Tuning a nanobody against ribosomal protein bS20

The target is bacterial small ribosomal subunit protein bS20: MAAEAPKKKKLIKGRHASAIKRAKQAEVRSIRNRHVMSTMRNAVKSVRNAIGSKDKAAAQKALKQAVPVIDKTVSKGVIPKVRASRMVSRLTVAVASL

The starting binder is a nanobody (VHH): QVQLQESGGGLVQAGGSLKLSCTASGLTSSIFGMGWFRQIARKKREFVASIDIDFDSTNYLDSVKGRFIISRDDAKNTLYLQMNSLKPEDTAVYYCAARTIRPVGGRARAYDYWGQGTQVTVSS

Predicted structure:
Amino acid sequence: MAAEAPKKKKLIKGRHASAIKRAKQAEVRSIRNRHVMSTMRNAVKSVRNAIGSKDKAAAQKALKQAVPVIDKTVSKGVIPKVRASRMVSRLTVAVASL
Amino acid sequence: QVQLQESGGGLVQAGGSLKLSCTASGLTSSIFGMGWFRQIARKKREFVASIDIDFDSTNYLDSVKGRFIISRDDAKNTLYLQMNSLKPEDTAVYYCAARTIRPVGGRARAYDYWGQGTQVTVSS
């Protein structure tokens, strides 16, 4: 017997399978959170763009559409409510200044 | 309609630290981004760091990553730049800048308002 490959234990295989499951679940959650965040950022960007064009009616409409998206982001636990409230407040003031 | 005032510059030994401050006043609700730029002698003004006011997402010049930390205090309308492990190459005038919402045709990442600058000198 010149050389032998090491044997794997069943217990090591079992723990490895559980770690793979946890890693996959973390990946799925991370992808969902990035998508939810991206959707919110796009909604906020639309408000910022409408403000930039100085079209108050378009900015008011964009803001009205963005608020539920920001609220959904809070509901999904992606951002804190305090951050969402600050964000909405700042956008509202910017639209009102048009 | 936005005014920016830097402070915290000075002379420091290599390896030392400084914390720059920038206080914003005026129509600060219109600011959606802030950043730090620097001008090293005989070179163009160089981007150092930026932060989005609403998302707090940050960007850094590669040569300062891990040494410089941008942050802000919303209640005080103040932007900070913590500069650690300073090198003589960091010697420059540091400028605070802010970007606001622009008309169609403006660029979102263009900076509209600038401070007067604060000198940072790092000696060996």

The site is mostly helical, mixing positively charged arginines (R41, R48, R83, R86, R90) with nonpolar residues such as M40, V44, M87 and A94. The binder initially meets it with all three binding loops, CDR1 to CDR3, and a little framework. Residues are numbered sequentially along each chain, not by an antibody scheme.

The structures and binding effects here are all computed, so however plausible, they remain unmeasured. Each mutant is made from, and compared with, the best design so far, called the incumbent.

1. Q: What happens with D52E and F55Y in CDR2? A: The mutant is predicted to bind far worse. In the incumbent, D52 forms a salt bridge with target R48, and F55 lies against target M40, R41, V44 and M87. Glutamate keeps the charge but reaches farther, while tyrosine brings a polar hydroxyl to a largely greasy patch. Either could spoil the fit, but the mutant cannot be placed reliably on the target.

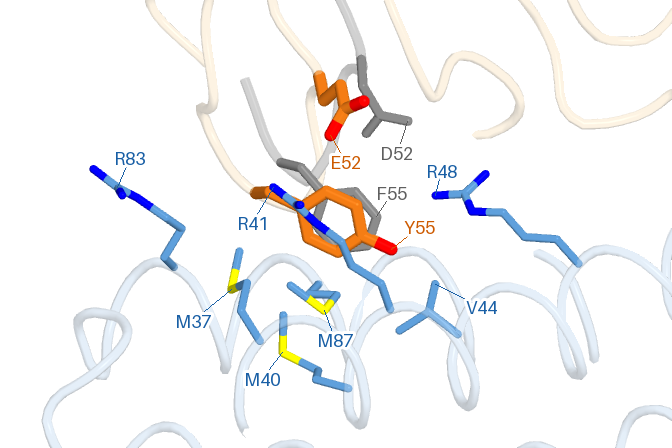
F55Y and D52E near target M40, V44, R48 and M87, with old side chains gray, new ones orange and target residues blue. Here and below, any dashes link polar atoms that lie close in one sampled model; a bond that most other predictions lack is treated as absent in the text.

2. Q: How does F32E in CDR1 fare? A: Predicted binding is reduced. The binder's F32 rests against target R48 and L91. An acid might seem a natural partner for the arginine, but it gives up the ring's broad nonpolar surface. That loss is a possible cause, though the modelled complex is too uncertain to confirm it.

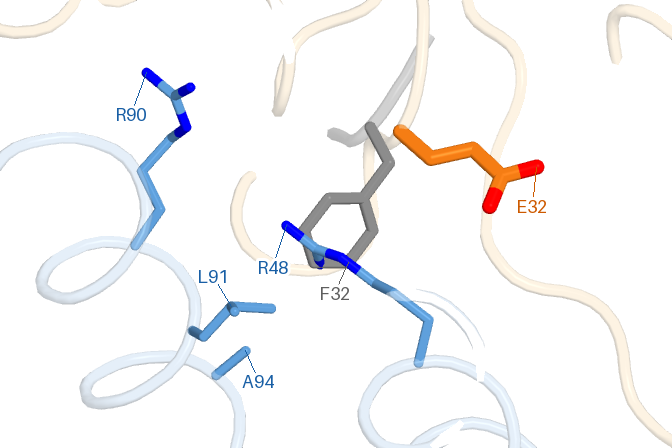
F32E with target R48, R90, L91 and A94.

3. Q: What if F55Y is paired with I101Q in CDR3? A: The modelled interaction gets much weaker, and no dependable pose emerges. Both mutations add polarity to nonpolar contacts: F55 on the patch around target V44, and I101 on target I51. F55Y has now appeared in two heavily penalized mutants, which casts suspicion on the hydroxyl without isolating it.

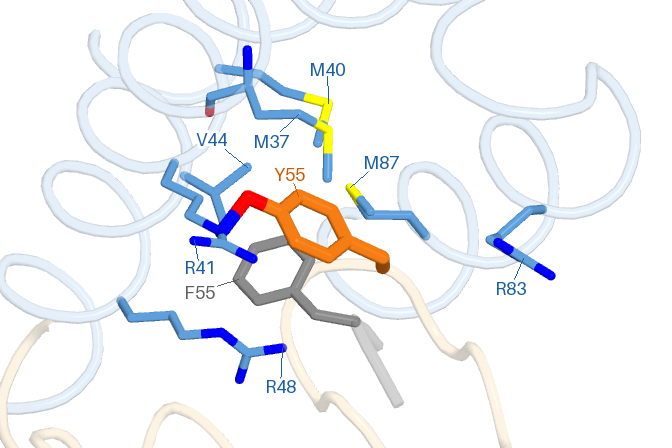
F55Y with target M37, M40, R41, V44 and M87.

4. Q: What comes of I31Q in CDR1 with P103N in CDR3? A: The pair is strongly disfavored by the calculation. The binder's I31 makes a backbone hydrogen bond to target R90, while P103 only grazes target G52. Glutamine could in principle keep a backbone bond, and losing proline may loosen CDR3, but without a trustworthy pose the cause stays open.

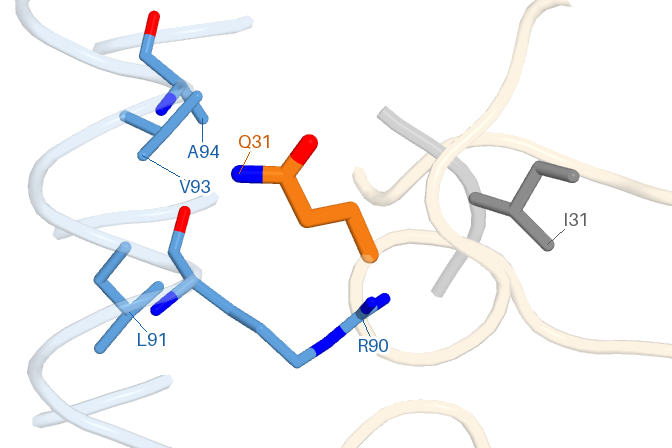
I31Q, laid onto the earlier design's pose, with target R90, L91, V93 and A94.

5. Q: What does V104S do in CDR3? A: Predicted binding is essentially unchanged. Valine leans on target S53, whereas the smaller, polar serine finds no lasting partner. That packing contact apparently contributes little, and the starting design remains the incumbent.

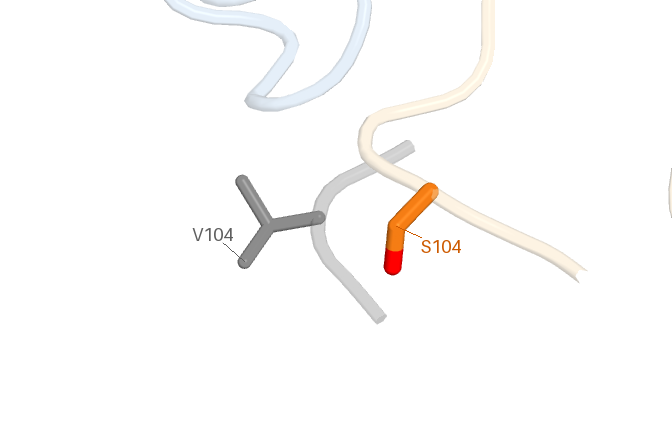
V104S, with the old binder laid onto the new pose and no target residue near enough to draw.

6. Q: How does F32D fare together with R102Y in CDR3? A: This mutant is predicted to bind better, and both mutations carry forward. D32 replaces ring packing on target R48 and L91 with a salt bridge to R48. Y102 packs against target A94, where the old arginine merely brushed target G52. The pose shifts, bringing binder F55 onto target R48 and binder I101 onto target R90, while F55 leaves target M87. Removing a positive charge and adding a negative one plausibly suits this basic surface, but neither mutation can be credited alone.

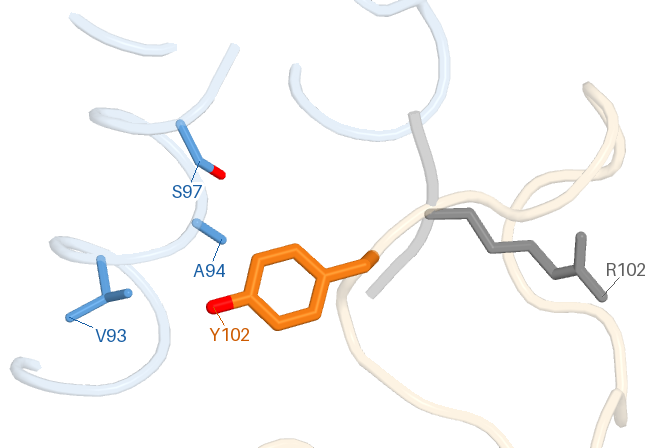
R102Y, with the old binder laid onto the new pose, near target V93, A94 and S97.

7. Q: What follows from D54E and D56S in CDR2? A: The mutant is expected to be a much weaker binder. D54 forms salt bridges with target R48 and R90 and touches target M87, while D56 pairs with target R83. One acid is lengthened and the other removed, so poorer charge pairing is a reasonable guess, although the new binding geometry is unresolved.

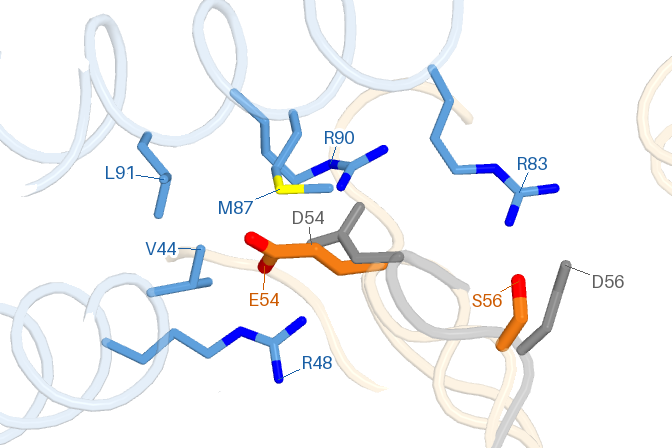
D54E and D56S, laid onto the earlier design's pose, with target R48, R83, M87 and R90.

8. Q: What about D32S with the reversion Y102R? A: The modelled interaction gets weaker. Serine gives up the salt bridge to target R48, and the restored arginine leaves target A94 to hover by target R48 and G52. As the pose shifts, binder F55 loses target R48 and binder I101 loses target R90. Much of the contact pattern from mutant 6 is undone, with no way to divide the blame.

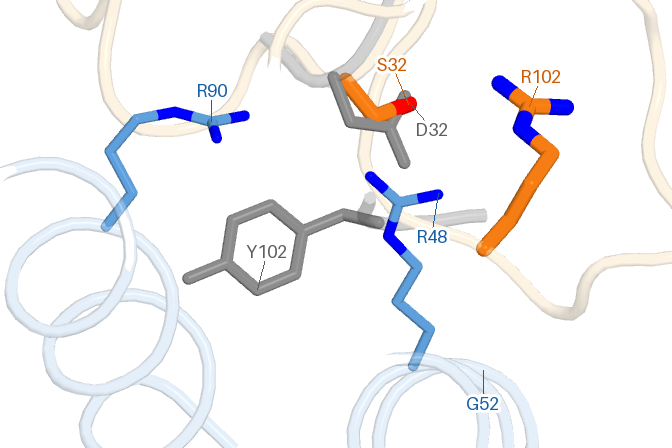
Y102R and D32S, with the old binder laid onto the new pose, near target R48, G52 and R90.

9. Q: What results from the reversion D32F plus I101L? A: Predicted binding is improved, making this the new incumbent. F32 packs on target R48 in place of the salt bridge. L101, which branches farther from the backbone than isoleucine, keeps target R90 and A94 but releases target I51. In the shifted pose, binder I31 regains its backbone bond to target R90, binder D54 pairs with target R86, and binder F55 returns to target M87. The gain may come from this overall reseating, and it shows that a salt bridge from position 32 is dispensable.

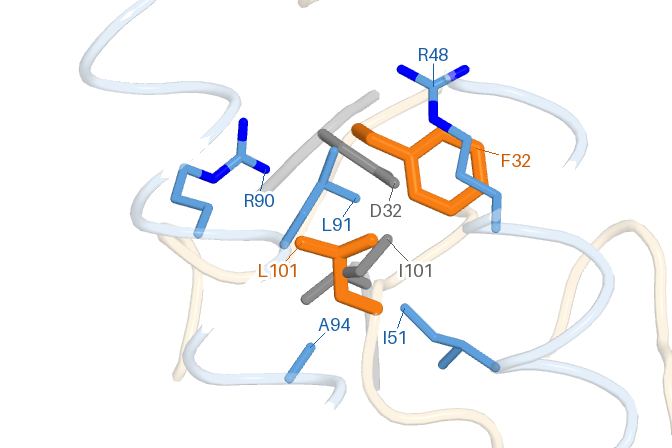
I101L and D32F with target R48, I51, R90 and A94.

10. Q: What is the effect of G106W in CDR3? A: Predicted binding is sharply reduced. Glycine skims the target's G52, S53 and K54, and tryptophan makes no stable contact in return for its bulk. Elsewhere, binder P103 loses its backbone bond to target K54, binder L101 leaves target R90, and binder F55 leaves target R48. The loop probably needs glycine's small size or backbone freedom here.

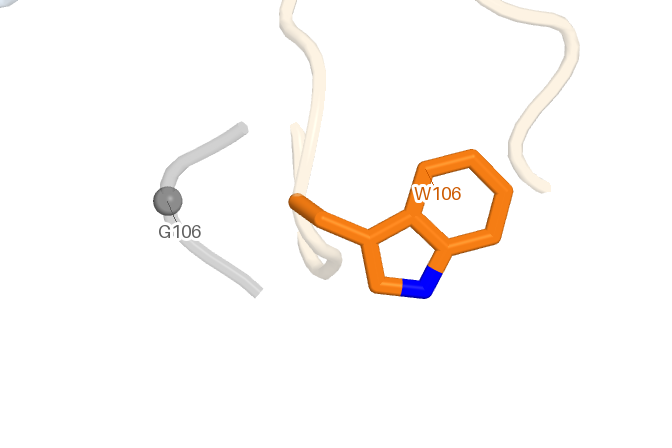
G106W, with the old binder laid onto the new pose and no target residue near enough to draw.

11. Q: How do D54G and G106T fare together? A: The calculation disfavors them heavily and settles on no convincing pose. D54G removes the acid that pairs with target R48, R86 and R90. G106T puts a branched side chain where the previous mutant suggests glycine matters. Either could account for the drop.

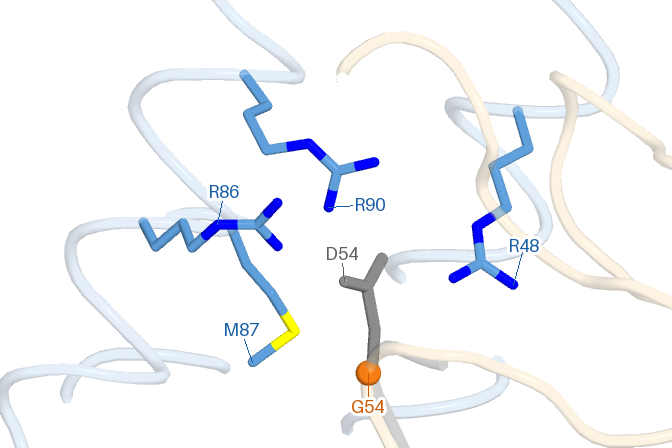
D54G, laid onto the earlier design's pose, with target R48, R86, M87 and R90.

12. Q: What happens with I31L and G106H? A: The mutant is predicted to bind much worse. L31 preserves the backbone bond to target R90, while H106 holds no steady contact. The pose moves, and binder L101 comes away from target R90 and A94. The resemblance to G106W points toward the lost glycine, though I31L is not tested separately.

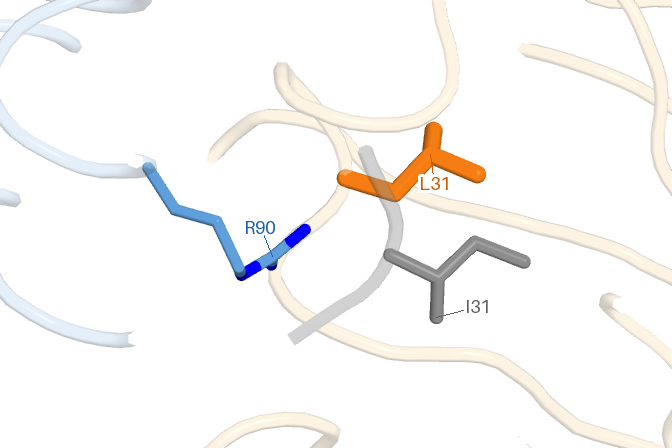
I31L with target R90.

13. Q: What do D54F and P103Y do? A: The modelled interaction becomes far weaker, with no reliable placement of the binder. Phenylalanine cannot replace D54's salt bridges to the target arginines. Tyrosine replaces a rigid proline that packs on target G52 and makes a backbone bond to target K54. Lost charge pairing and a reshaped CDR3 are both plausible causes.

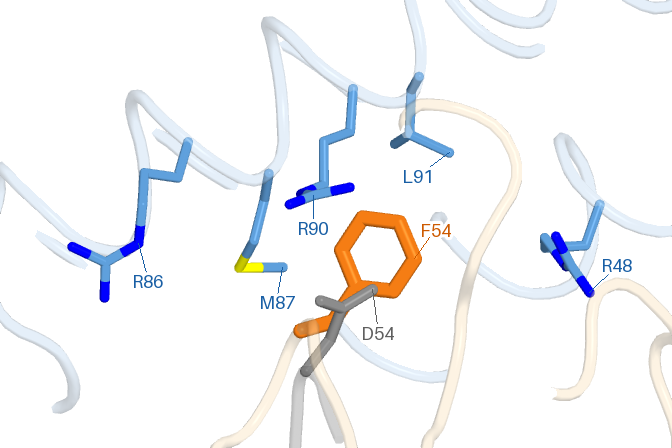
D54F with target R48, R86, M87, R90 and L91.

14. Q: How does F32D behave alongside A108P in CDR3? A: A weaker binder is expected. D32 both touches and pairs with target R48, while P108, like the alanine before it, scarcely meets the target. However, binder L101 loses target R90, binder P103 loses its bond to target K54, and binder R99 and R109 now lie near the like-charged target R48. Proline may distort the loop, or aspartate may suit this background less than that of mutant 6.

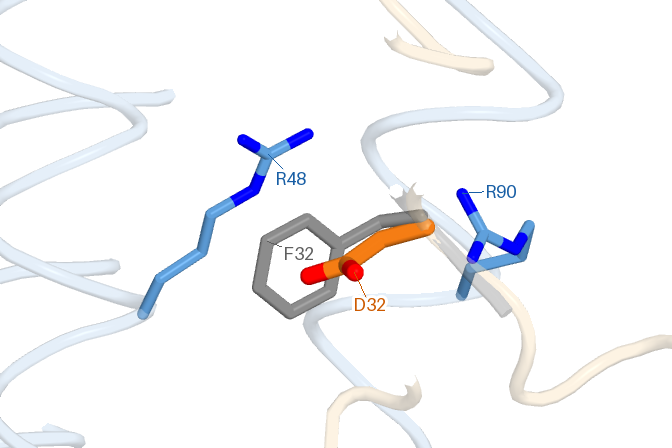
F32D with target R48 and R90.

15. Q: What does R107K do in CDR3? A: The calculation favors neither version, so the incumbent stays. Arginine and lysine are both long and positive, and each makes only glancing contact with target G52. There seems to be little at stake in the swap.

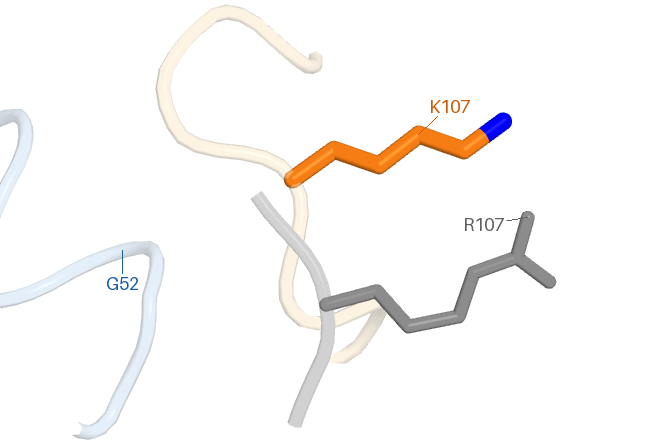
R107K with target G52.

16. Q: What is the effect of F32Y? A: Predicted binding stays about the same, and F32 is retained. Tyrosine packs on target R48 as phenylalanine does, although binder F55 loses touch with target M87. The shared ring appears to do the work, with no net benefit from the hydroxyl.

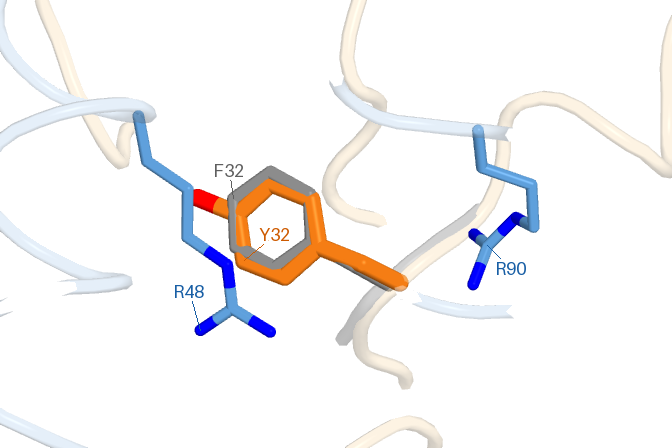
F32Y with target R48 and R90.

17. Q: What comes of Y102G with G106N? A: This is expected to be a far weaker binder. G102 has no side chain to rest on target A94, and N106 finds no consistent partner. The pose shifts, and binder F55, L101 and P103 lose the same contacts as with G106W. Replacing glycine 106 may again be responsible, possibly compounded by the missing tyrosine.

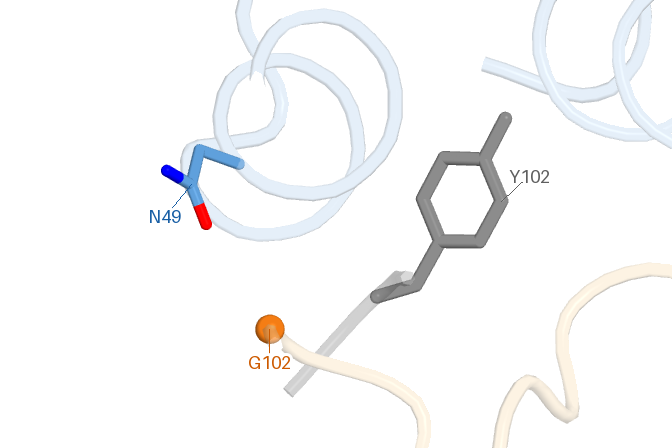
Y102G, with the old binder laid onto the new pose, near target N49.

18. Q: How does I53V in CDR2 fare? A: The modelled interaction gets stronger, and the mutation is kept. Neither the incumbent's isoleucine nor the smaller valine makes sustained contact with the target. Binder V104 gains a backbone bond to target K54, while binder D54 loses target R86 and M87 and binder F55 loses target R48. These changes do not clearly explain the gain, which may be an indirect effect of loop packing.

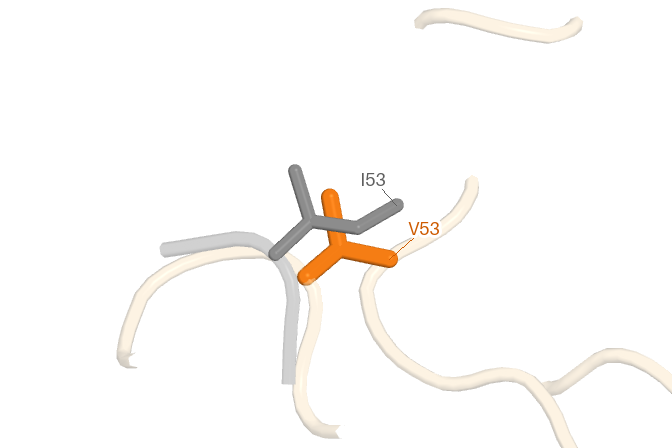
I53V, with no target residue near enough to draw.

The best design overall is mutant 18, which differs from the start by I53V, I101L and R102Y. It has a confidently modelled interface and is predicted to bind far better than the starting nanobody.

Its sequence is: QVQLQESGGGLVQAGGSLKLSCTASGLTSSIFGMGWFRQIARKKREFVASIDVDFDSTNYLDSVKGRFIISRDDAKNTLYLQMNSLKPEDTAVYYCAARTLYPVGGRARAYDYWGQGTQVTVSS

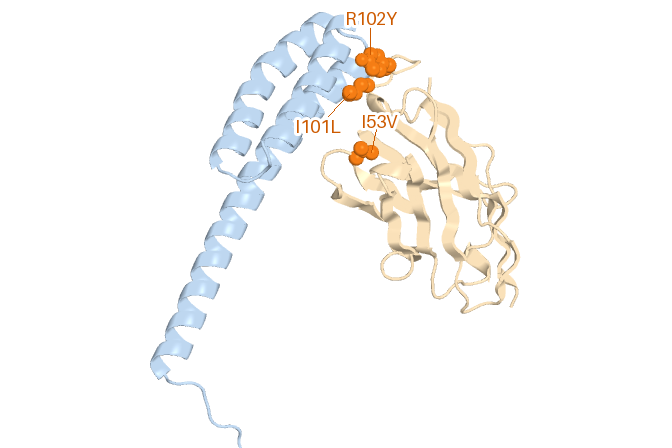
The whole final complex, with the target pale blue, the binder pale orange and side chains that differ from the start as orange spheres.

What does this target want from a binder? The predictions favor short acids facing its arginines: binder D52 pairs with target R48, and binder D54 with target R48 and R90. They also favor keeping binder F55 on the largely nonpolar patch of target M37, M40, R41, V44 and M87. The evidence for these positions comes from paired mutations, so their individual weights are uncertain.

In CDR1, S29 and I31 make backbone bonds to target R90, and either phenylalanine or tyrosine at 32 suits target R48. In CDR3, the favored arrangement has nonpolar L101 on target R90 and A94, aromatic Y102 on A94, and backbone bonds from P103 and V104 to target K54. Away from direct contact, valine is preferred to isoleucine at binder position 53.

The calculations argue against replacing the binder's G106, disturbing its CDR2 acids or P103, or making F55 more polar. They also caution against adding an acid simply because an arginine is near, since a new salt bridge accompanies both a predicted gain and a predicted loss.